The target is the DUF4237 domain-containing protein from Nakamurella antarctica.

Target sequence: MFMFRKTKTSSSQFDRLGEDTGRFFYPKGEQLRMRSLPPDAASRPYRTYESTDAPLPEGYSLAQSVIAPWFAQPGGGTQFMVIGPEGYEAQILDLIDAGYLRHV

Starting minibinder sequence: SIKFKKNFKTKEEKIAFREELSKRLNELKESLPESEKRKRRIVDDILDLIEGMGNPKNPKELEKEIERKLKELN

Structure prediction before any mutation:
């Protein structure tokens, strides 16, 4: 039986409009109107990431949700949120520092 | 001052309030000198939390955190 190589090529890619100090990110290329972003999002820097084989840091998890309509946008996209041990202070930067995500 | 409102008669009022909140926070950020790093960081963090308010998971906890950070601006 031929075994396929594990999975560094199976990493998912993500993006956001905003700095790494935020906590929400999306599947790369998800249509902007599906994200229900506030109007100022168009002026924010564009960031892209990919996951690695590294584990989430201790006490961290990701919440995944379907986005509701908001800001006169239809929603329906997928949103990921960084959750950490200290409430809402967890950032995407924490996942980068731990090696779970990296810039691409 | 910028105040958080939690109770609305309609969904339309809730949507309008959140859009106005985002607008007023961006206006505040534009008016703050670059030297006001603490206040600018708090505004950025609230704007980030507002990005999650379309998410049905734990919306009351997000609203509570937004209210807490708005009080820190005072």
């Amino acid at each position: 039986m031929f075994m396929f190589r594990k999975t560094k090529t199976s990493s998912s890619q993500f993006d956001r409009l905003g700095e790494d100090t935020g906590r929400f990110f999306y599947p790369k290329g998800e249509q902007l109107r599906m994200r229900s972003l506030p109007p100022d999002a168009a002026s924010r820097p564009y960031r892209t990431y990919e996951s690695t084989d590294a584990p989430l840091p201790e006490g961290y998890s990701l919440a995944q949700s379907v986005i509701a309509p908001w800001f006169a946008q239809p929603g329906g996209g997928t949103q990921f949120m960084v959750i950490g041990p200290e409430g809402y202070e967890a950032q995407i930067l924490d996942l980068i520092d731990a090696g779970y995500l990296r810039h691409v | 001052s910028i105040k958080f409102k939690k109770n609305f008669k309609t969904k339309e009022e809730k949507i309008a309030f959140r859009e106005e909140l985002s607008k007023r926070l961006n206006e505040l950020k534009e008016s703050l000198p670059e030297s006001e790093k603490r206040k600018r960081r708090i505004v950025d963090d609230i704007l980030d939390l507002i990005e999650g308010m379309g998410n049905p998971k734990n919306p009351k906890e997000l609203e509570k955190e937004i209210e807490r950070k708005l009080k820190e601006l005072n």

All structures and binding effects here are computed predictions, which only experiments could confirm.

## Variant 1

Problem: Binder loop residue F4 has no stable target contact, while E19 in helix 1 rests against the target's F71. Do F4->Y and E19->I together push predicted affinity up or down?

Solution: Up, and this variant becomes the baseline. I19 touches target P39 and F71, binder I15 also reaches F71, and Y4 stays off the interface. A nonpolar side chain probably suits this patch better than a carboxylate, though neither replacement is tested alone.

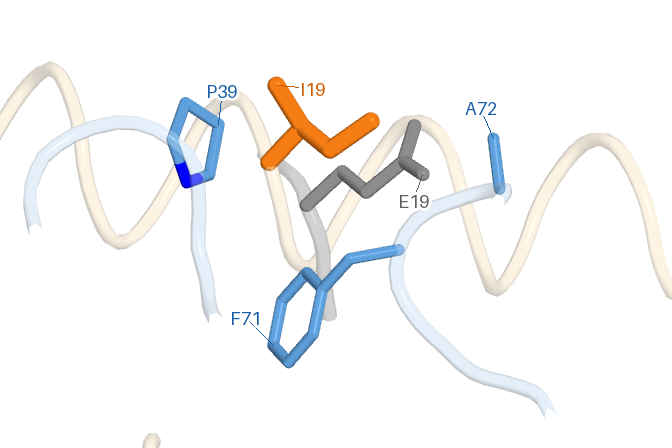
E19->I, with the old side chain gray, the new one orange, and target P39, F71 and A72 blue. Throughout, dashed lines are the polar contacts of just the one model drawn; a bond that most other predictions lack is treated as absent in the text.

## Variant 2

Problem: Binder D44, in helix 2, makes no lasting target contact. Say what D44->E does to the modelled interaction.

Solution: Nothing notable; the interaction is predicted to hold, and the baseline stays. The longer side chain keeps its charge and still finds no partner.

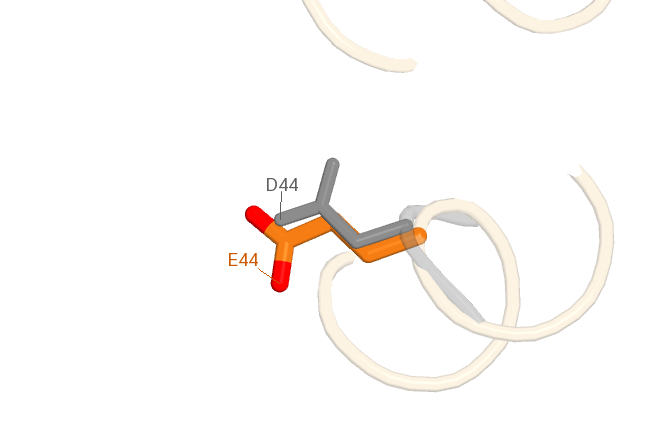
D44->E, with no target residue near enough to draw.

## Variant 3

Problem: In binder helix 1, K11 has no regular partner and R18 lies against target W70 and F71. Is K11->E with R18->L predicted to strengthen or weaken binding?

Solution: Predicted to strengthen it, so both are kept. E11 reaches W70, and L18 contacts F71. Leucine may help by covering an aromatic surface without burying a charge, but either replacement could be responsible.

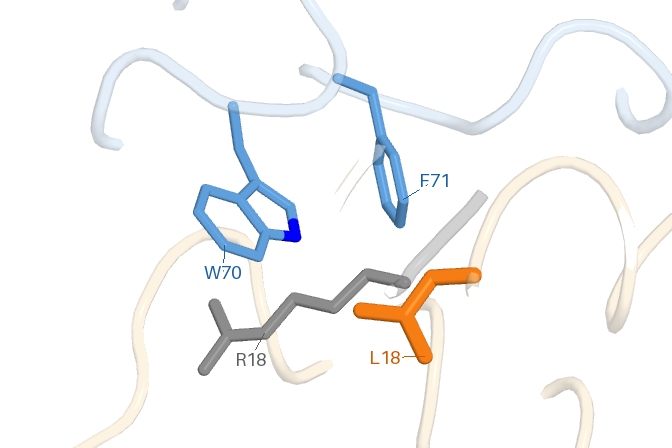
R18->L beside target W70 and F71.

## Variant 4

Problem: In binder helix 2, D44 grazes target E19 and T21. Binder E51 forms a salt bridge with target R16, hydrogen-bonds to Y26 and touches F24 and L37. In your opinion, do D44->R and E51->H move computed affinity up or down?

Solution: Far down, and neither is kept. The binder sits differently, with H51 retaining only F24 and the new arginine meeting target R23 and E89. Repulsion from R23 and the loss of E51's contacts may both contribute.

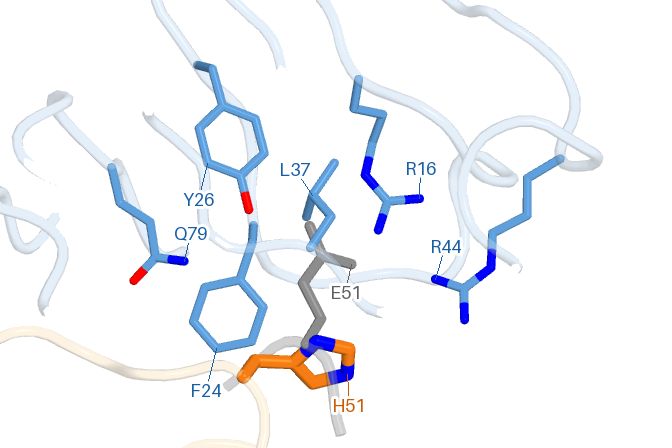
E51->H among target residues including R16, F24, Y26 and L37.

## Variant 5

Problem: Binder E51 engages target R16, F24, Y26 and L37, and binder loop residue N55 hydrogen-bonds to target S65. Say what E51->F with N55->Y does to the interaction.

Solution: It is predicted to loosen greatly, so the baseline stands. F51 lies against target L37, P38, A41 and R44, and Y55 against S65, Q79 and M81. The rings apparently fit poorly in place of the smaller polar groups, though their effects cannot be separated.

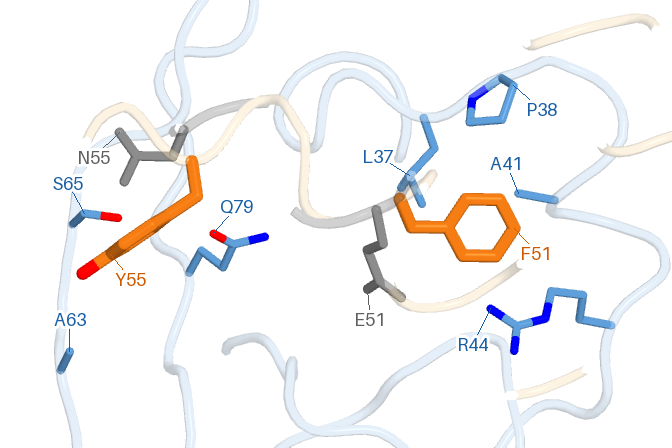
E51->F and N55->Y with target residues including L37, P38, R44, S65 and Q79.

## Variant 6

Problem: Binder E65, in helix 3, sits near the target's similarly charged E89. Is E65->Q predicted to strengthen or weaken binding?

Solution: Neither; predicted binding stays about the same, and E65 remains. Q65 removes the pairing of like charges but has no stable contact, suggesting that this repulsion costs little.

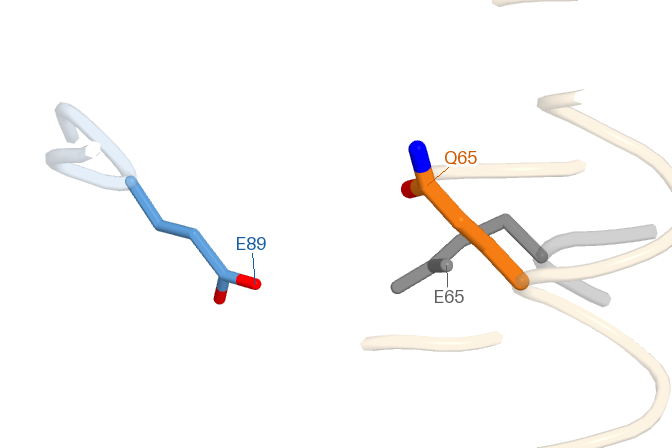
E65->Q near target E89.

## Variant 7

Problem: Binder L49, in helix 2, only brushes target R23. Does L49->R push predicted affinity up or down?

Solution: Neither direction, it seems, and the baseline is unchanged. R49 puts a positive charge near R23, while binder D45 and E65 no longer sit near target E89. These electrostatic changes may cancel, or each may be small.

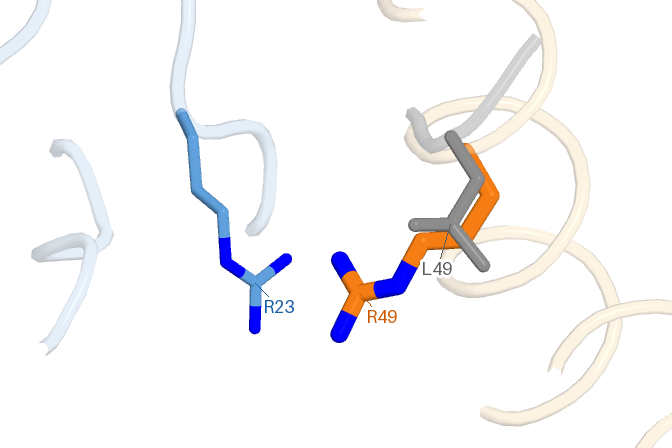
L49->R beside target R23.

## Variant 8

Problem: Binder D44 lightly touches target E19 and T21, and binder N55 hydrogen-bonds to target S65. Say what D44->E with N55->T does to the interaction.

Solution: It tightens the predicted interaction, and both enter the baseline. T55 rests against target S65 and I67 and hydrogen-bonds to Q79. E44 hydrogen-bonds to T21 despite the nearby negative charge of target E19. Since D44->E alone is neutral on an earlier baseline, threonine's compact mix of methyl and hydroxyl is a plausible contributor, but E44's new bond may matter too.

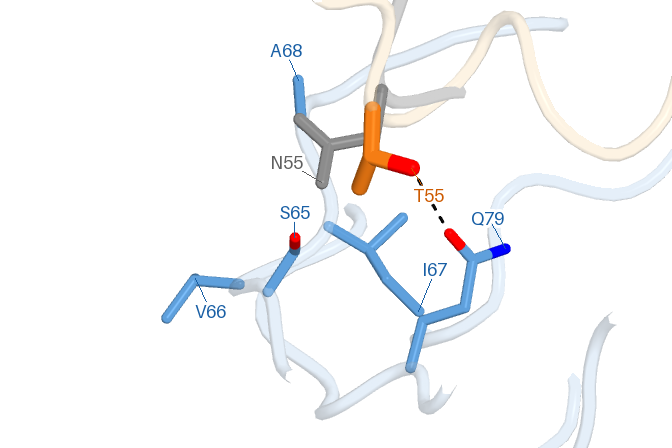
N55->T with target residues including S65, I67 and Q79.

## Variant 9

Problem: Binder E51 has polar links to target R16 and Y26 and lies against F24 and L37. Is E51->M predicted to strengthen or weaken binding?

Solution: Predicted to weaken it sharply, so E51 stays. M51 touches Y26 and L37 but makes neither polar link, and binder T55 loses its packing against target S65 and I67. Those losses together probably outweigh the contacts gained elsewhere, including a hydrogen bond from binder N26 to target D40.

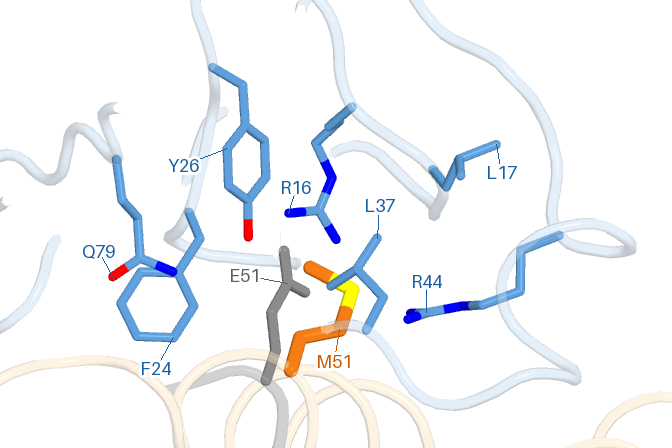
E51->M among target residues including R16, F24, Y26 and L37.

## Variant 10

Problem: Binder I19 covers target P39 and F71, while binder E44 hydrogen-bonds to target T21. Would you expect I19->D with E44->S to send affinity up or down?

Solution: Down, in the prediction, and both are dropped. The binder shifts, D19 hardly reaches F71, and S44 has no stable partner. Binder I15 and L18 also lose F71. This fits a preference for a nonpolar residue at binder position 19, although the lost T21 bond may share the blame.

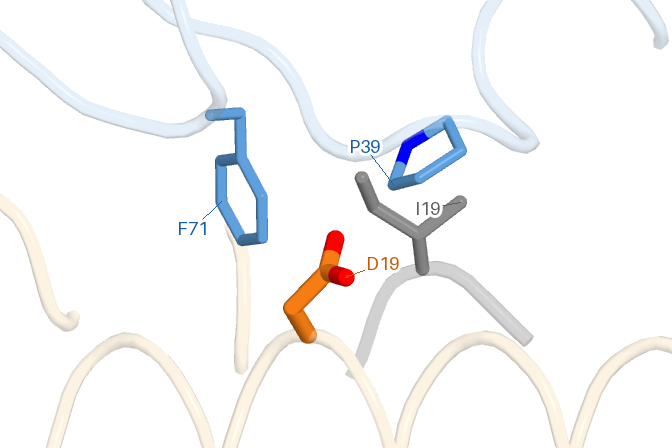
I19->D beside target P39 and F71.

## Variant 11

Problem: In binder helix 2, D48 touches target G22 and F24, and holds R23 through a salt bridge and a hydrogen bond to its backbone. Binder M53 leans on target W70. Say what D48->Y with M53->I does to the interaction.

Solution: The modelled interaction loosens greatly, and the baseline stays. Y48 contacts target R23, F24 and M81 and hydrogen-bonds to E89, while I53 touches W70 and F71. The binder moves, and its T55 stops packing against target S65 and I67. Tyrosine may be too bulky for the site beside R23's backbone, but I53 could also contribute.

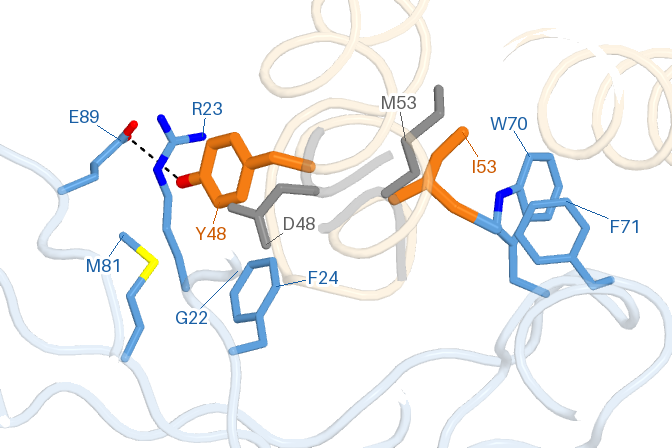
D48->Y and M53->I with target residues including R23, F24, W70, F71 and E89.

## Variant 12

Problem: Binder L49 skims target R23, and binder E51 contacts target R16, F24, Y26 and L37. Is L49->Y with E51->W predicted to strengthen or weaken binding?

Solution: Predicted to weaken it severely; neither is kept. Y49 hydrogen-bonds to R23, but W51 trades glutamate's partners for target P38, A41 and R44. The binder shifts, and its I15 and I19 lose contacts around target W70 and F71. Accommodating the large rings may pull helix 1 out of place.

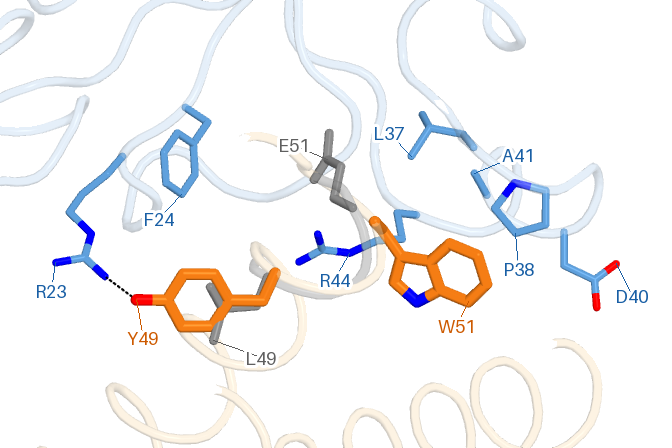
E51->W and L49->Y near target R23, P38, A41 and R44, with the old binder overlaid on the new pose.

## Variant 13

Problem: In binder helix 1, N26 grazes target D40, S43 and R44, and K29 forms a salt bridge with target E19. Do N26->R and K29->R push computed affinity up or down?

Solution: Far down, so the baseline stands. R26 contacts D40 and hydrogen-bonds to S43, but R29 has no stable partner. Binder S22 loses target P38 and its hydrogen bonds to D40 and R44. The long R26 may disrupt the serine's network one turn away, though it is not tested alone.

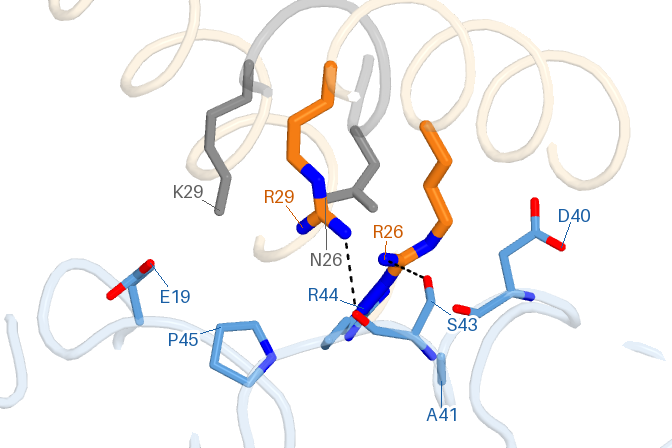
N26->R and K29->R with target residues including E19, D40, S43 and R44.

## Variant 14

Problem: Binder loop residue P56 has no persistent target contact. Say what P56->S does to the interaction.

Solution: It tightens the computed interaction and joins the baseline. S56 has no stable contact either, but binder L18, I50 and M53 gain contacts with target W70, P38 and F71, respectively. Removing proline's backbone constraint may let the binder settle more closely.

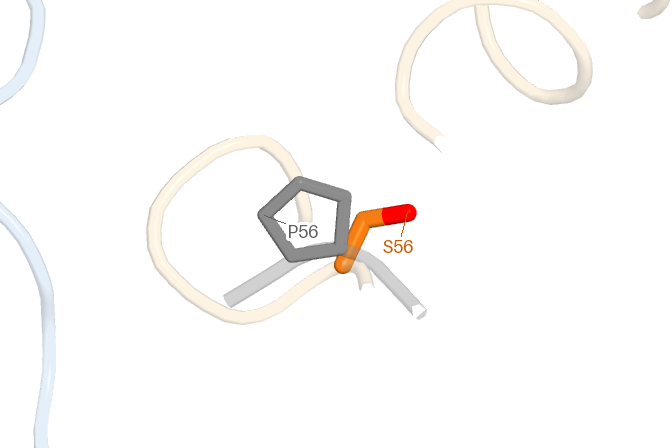
P56->S, with no target residue within drawing range.

## Variant 15

Problem: In binder helix 2, R41 brushes target E89 and Q91. Binder D48 lies along target G22, R23 and F24, bonding to R23's side chain and backbone. Is R41->Q with D48->E predicted to strengthen or weaken binding?

Solution: Neither; predicted binding is about the same, and the baseline stays. Q41 has no lasting partner. E48 switches its salt bridge to target R16 and keeps the bond to R23's backbone, which may explain the tolerance.

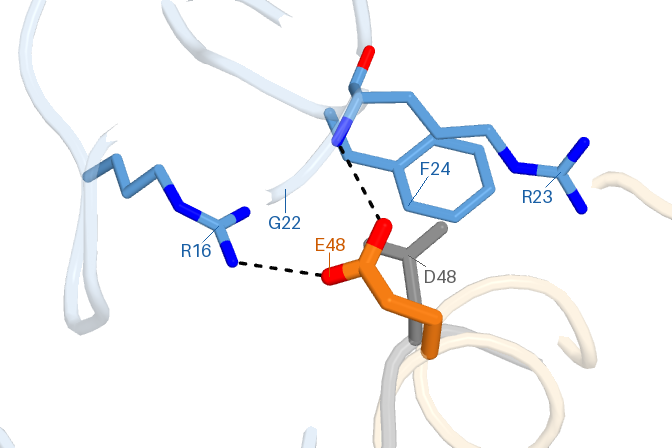
D48->E with target R16, G22, R23 and F24.

## Variant 16

Problem: Binder K29 now only grazes target E19, while binder D48 holds target R23 by charge and by its backbone. Do K29->R and D48->N move predicted affinity up or down?

Solution: Neither direction, it seems, so neither is adopted. R29 forms a salt bridge with E19. N48 loses aspartate's salt bridge but hydrogen-bonds to the backbone of target T21 and R23. Backbone bonding may matter more than charge here, although R29 could be compensating.

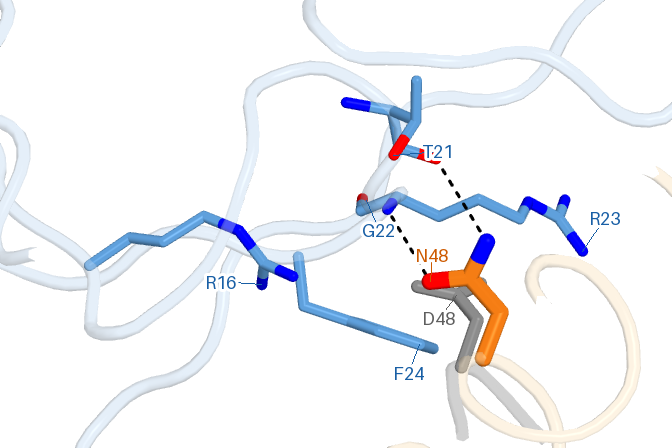
D48->N with target residues including T21, G22 and R23.

## Variant 17

Problem: Binder K23, in helix 1, just reaches target D40. Binder E51 bonds to target R16 and Y26 and touches F24 and L37. Say what K23->R with E51->I does to the interaction.

Solution: Nothing notable; the modelled interaction holds, and the baseline is retained. The new arginine still only skims D40, while I51 gives up the polar links and rests on target L37 and P38. This packing and gains elsewhere, such as a salt bridge from binder R40 to target E19, may compensate. The contacts do not clearly explain why this variant fares so much better than E51->M.

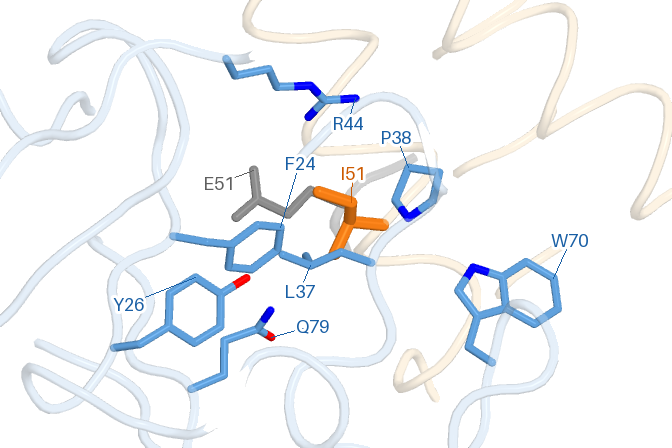
E51->I among target residues including F24, Y26, L37 and P38.

## Variant 18

Problem: At the end of binder helix 2, G52 lightly touches target F24, and M53 covers target W70 and F71. Is G52->D with M53->G predicted to strengthen or weaken binding?

Solution: Predicted to weaken it greatly, and both are discarded. D52 lies against F24, G53 scarcely reaches W70, and binder G54 loses its backbone hydrogen bond with target A68. Placing a charge against a nonpolar ring and removing methionine's packing are both plausible costs.

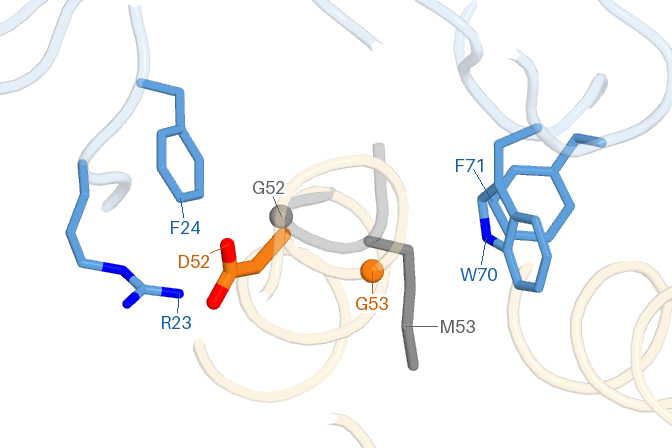
G52->D and M53->G with target R23, F24, W70 and F71.

## The resulting design

Variant 14 is the best overall, with predicted binding far better than the starting design's. It carries F4->Y, K11->E, R18->L, E19->I, D44->E, N55->T and P56->S.

Final sequence: SIKYKKNFKTEEEKIAFLIELSKRLNELKESLPESEKRKRRIVEDILDLIEGMGTSKNPKELEKEIERKLKELN

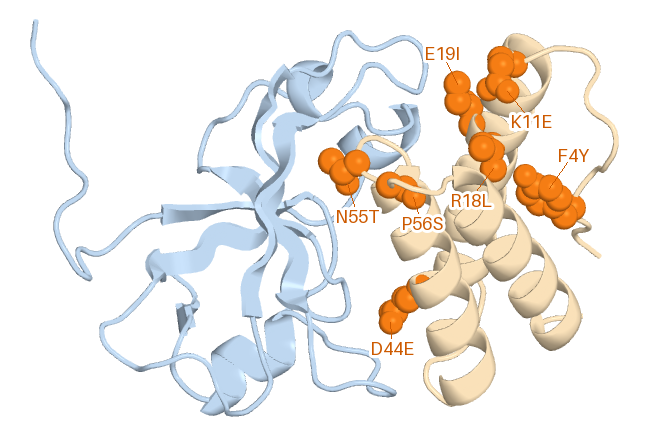
The final complex, with the target pale blue, the binder pale orange, and side chains that differ from the start as orange spheres.

The predictions favor nonpolar side chains at binder positions 15, 18, 19, 50 and 53, covering the target's P38, P39, W70 and F71. Around this patch they favor compact hydrogen-bonding residues: binder S22 for target D40 and R44, N26 for D40, G54 for A68, and T55 for Q79, followed by serine rather than proline at 56.

Binder position 48 appears to need a modest polar side chain that reaches the backbone of target R23, as aspartate, glutamate and asparagine all do. Glutamate, linking to target R16 and Y26, is the best-supported choice at binder position 51, although isoleucine is tolerated in one pairing.

The predictions disfavor methionine at 51. With less certainty, because the replacements come in pairs, they also argue against aromatic rings at 48 or 51, acidic residues at 19 or 52, arginine at 26 and glycine at 53.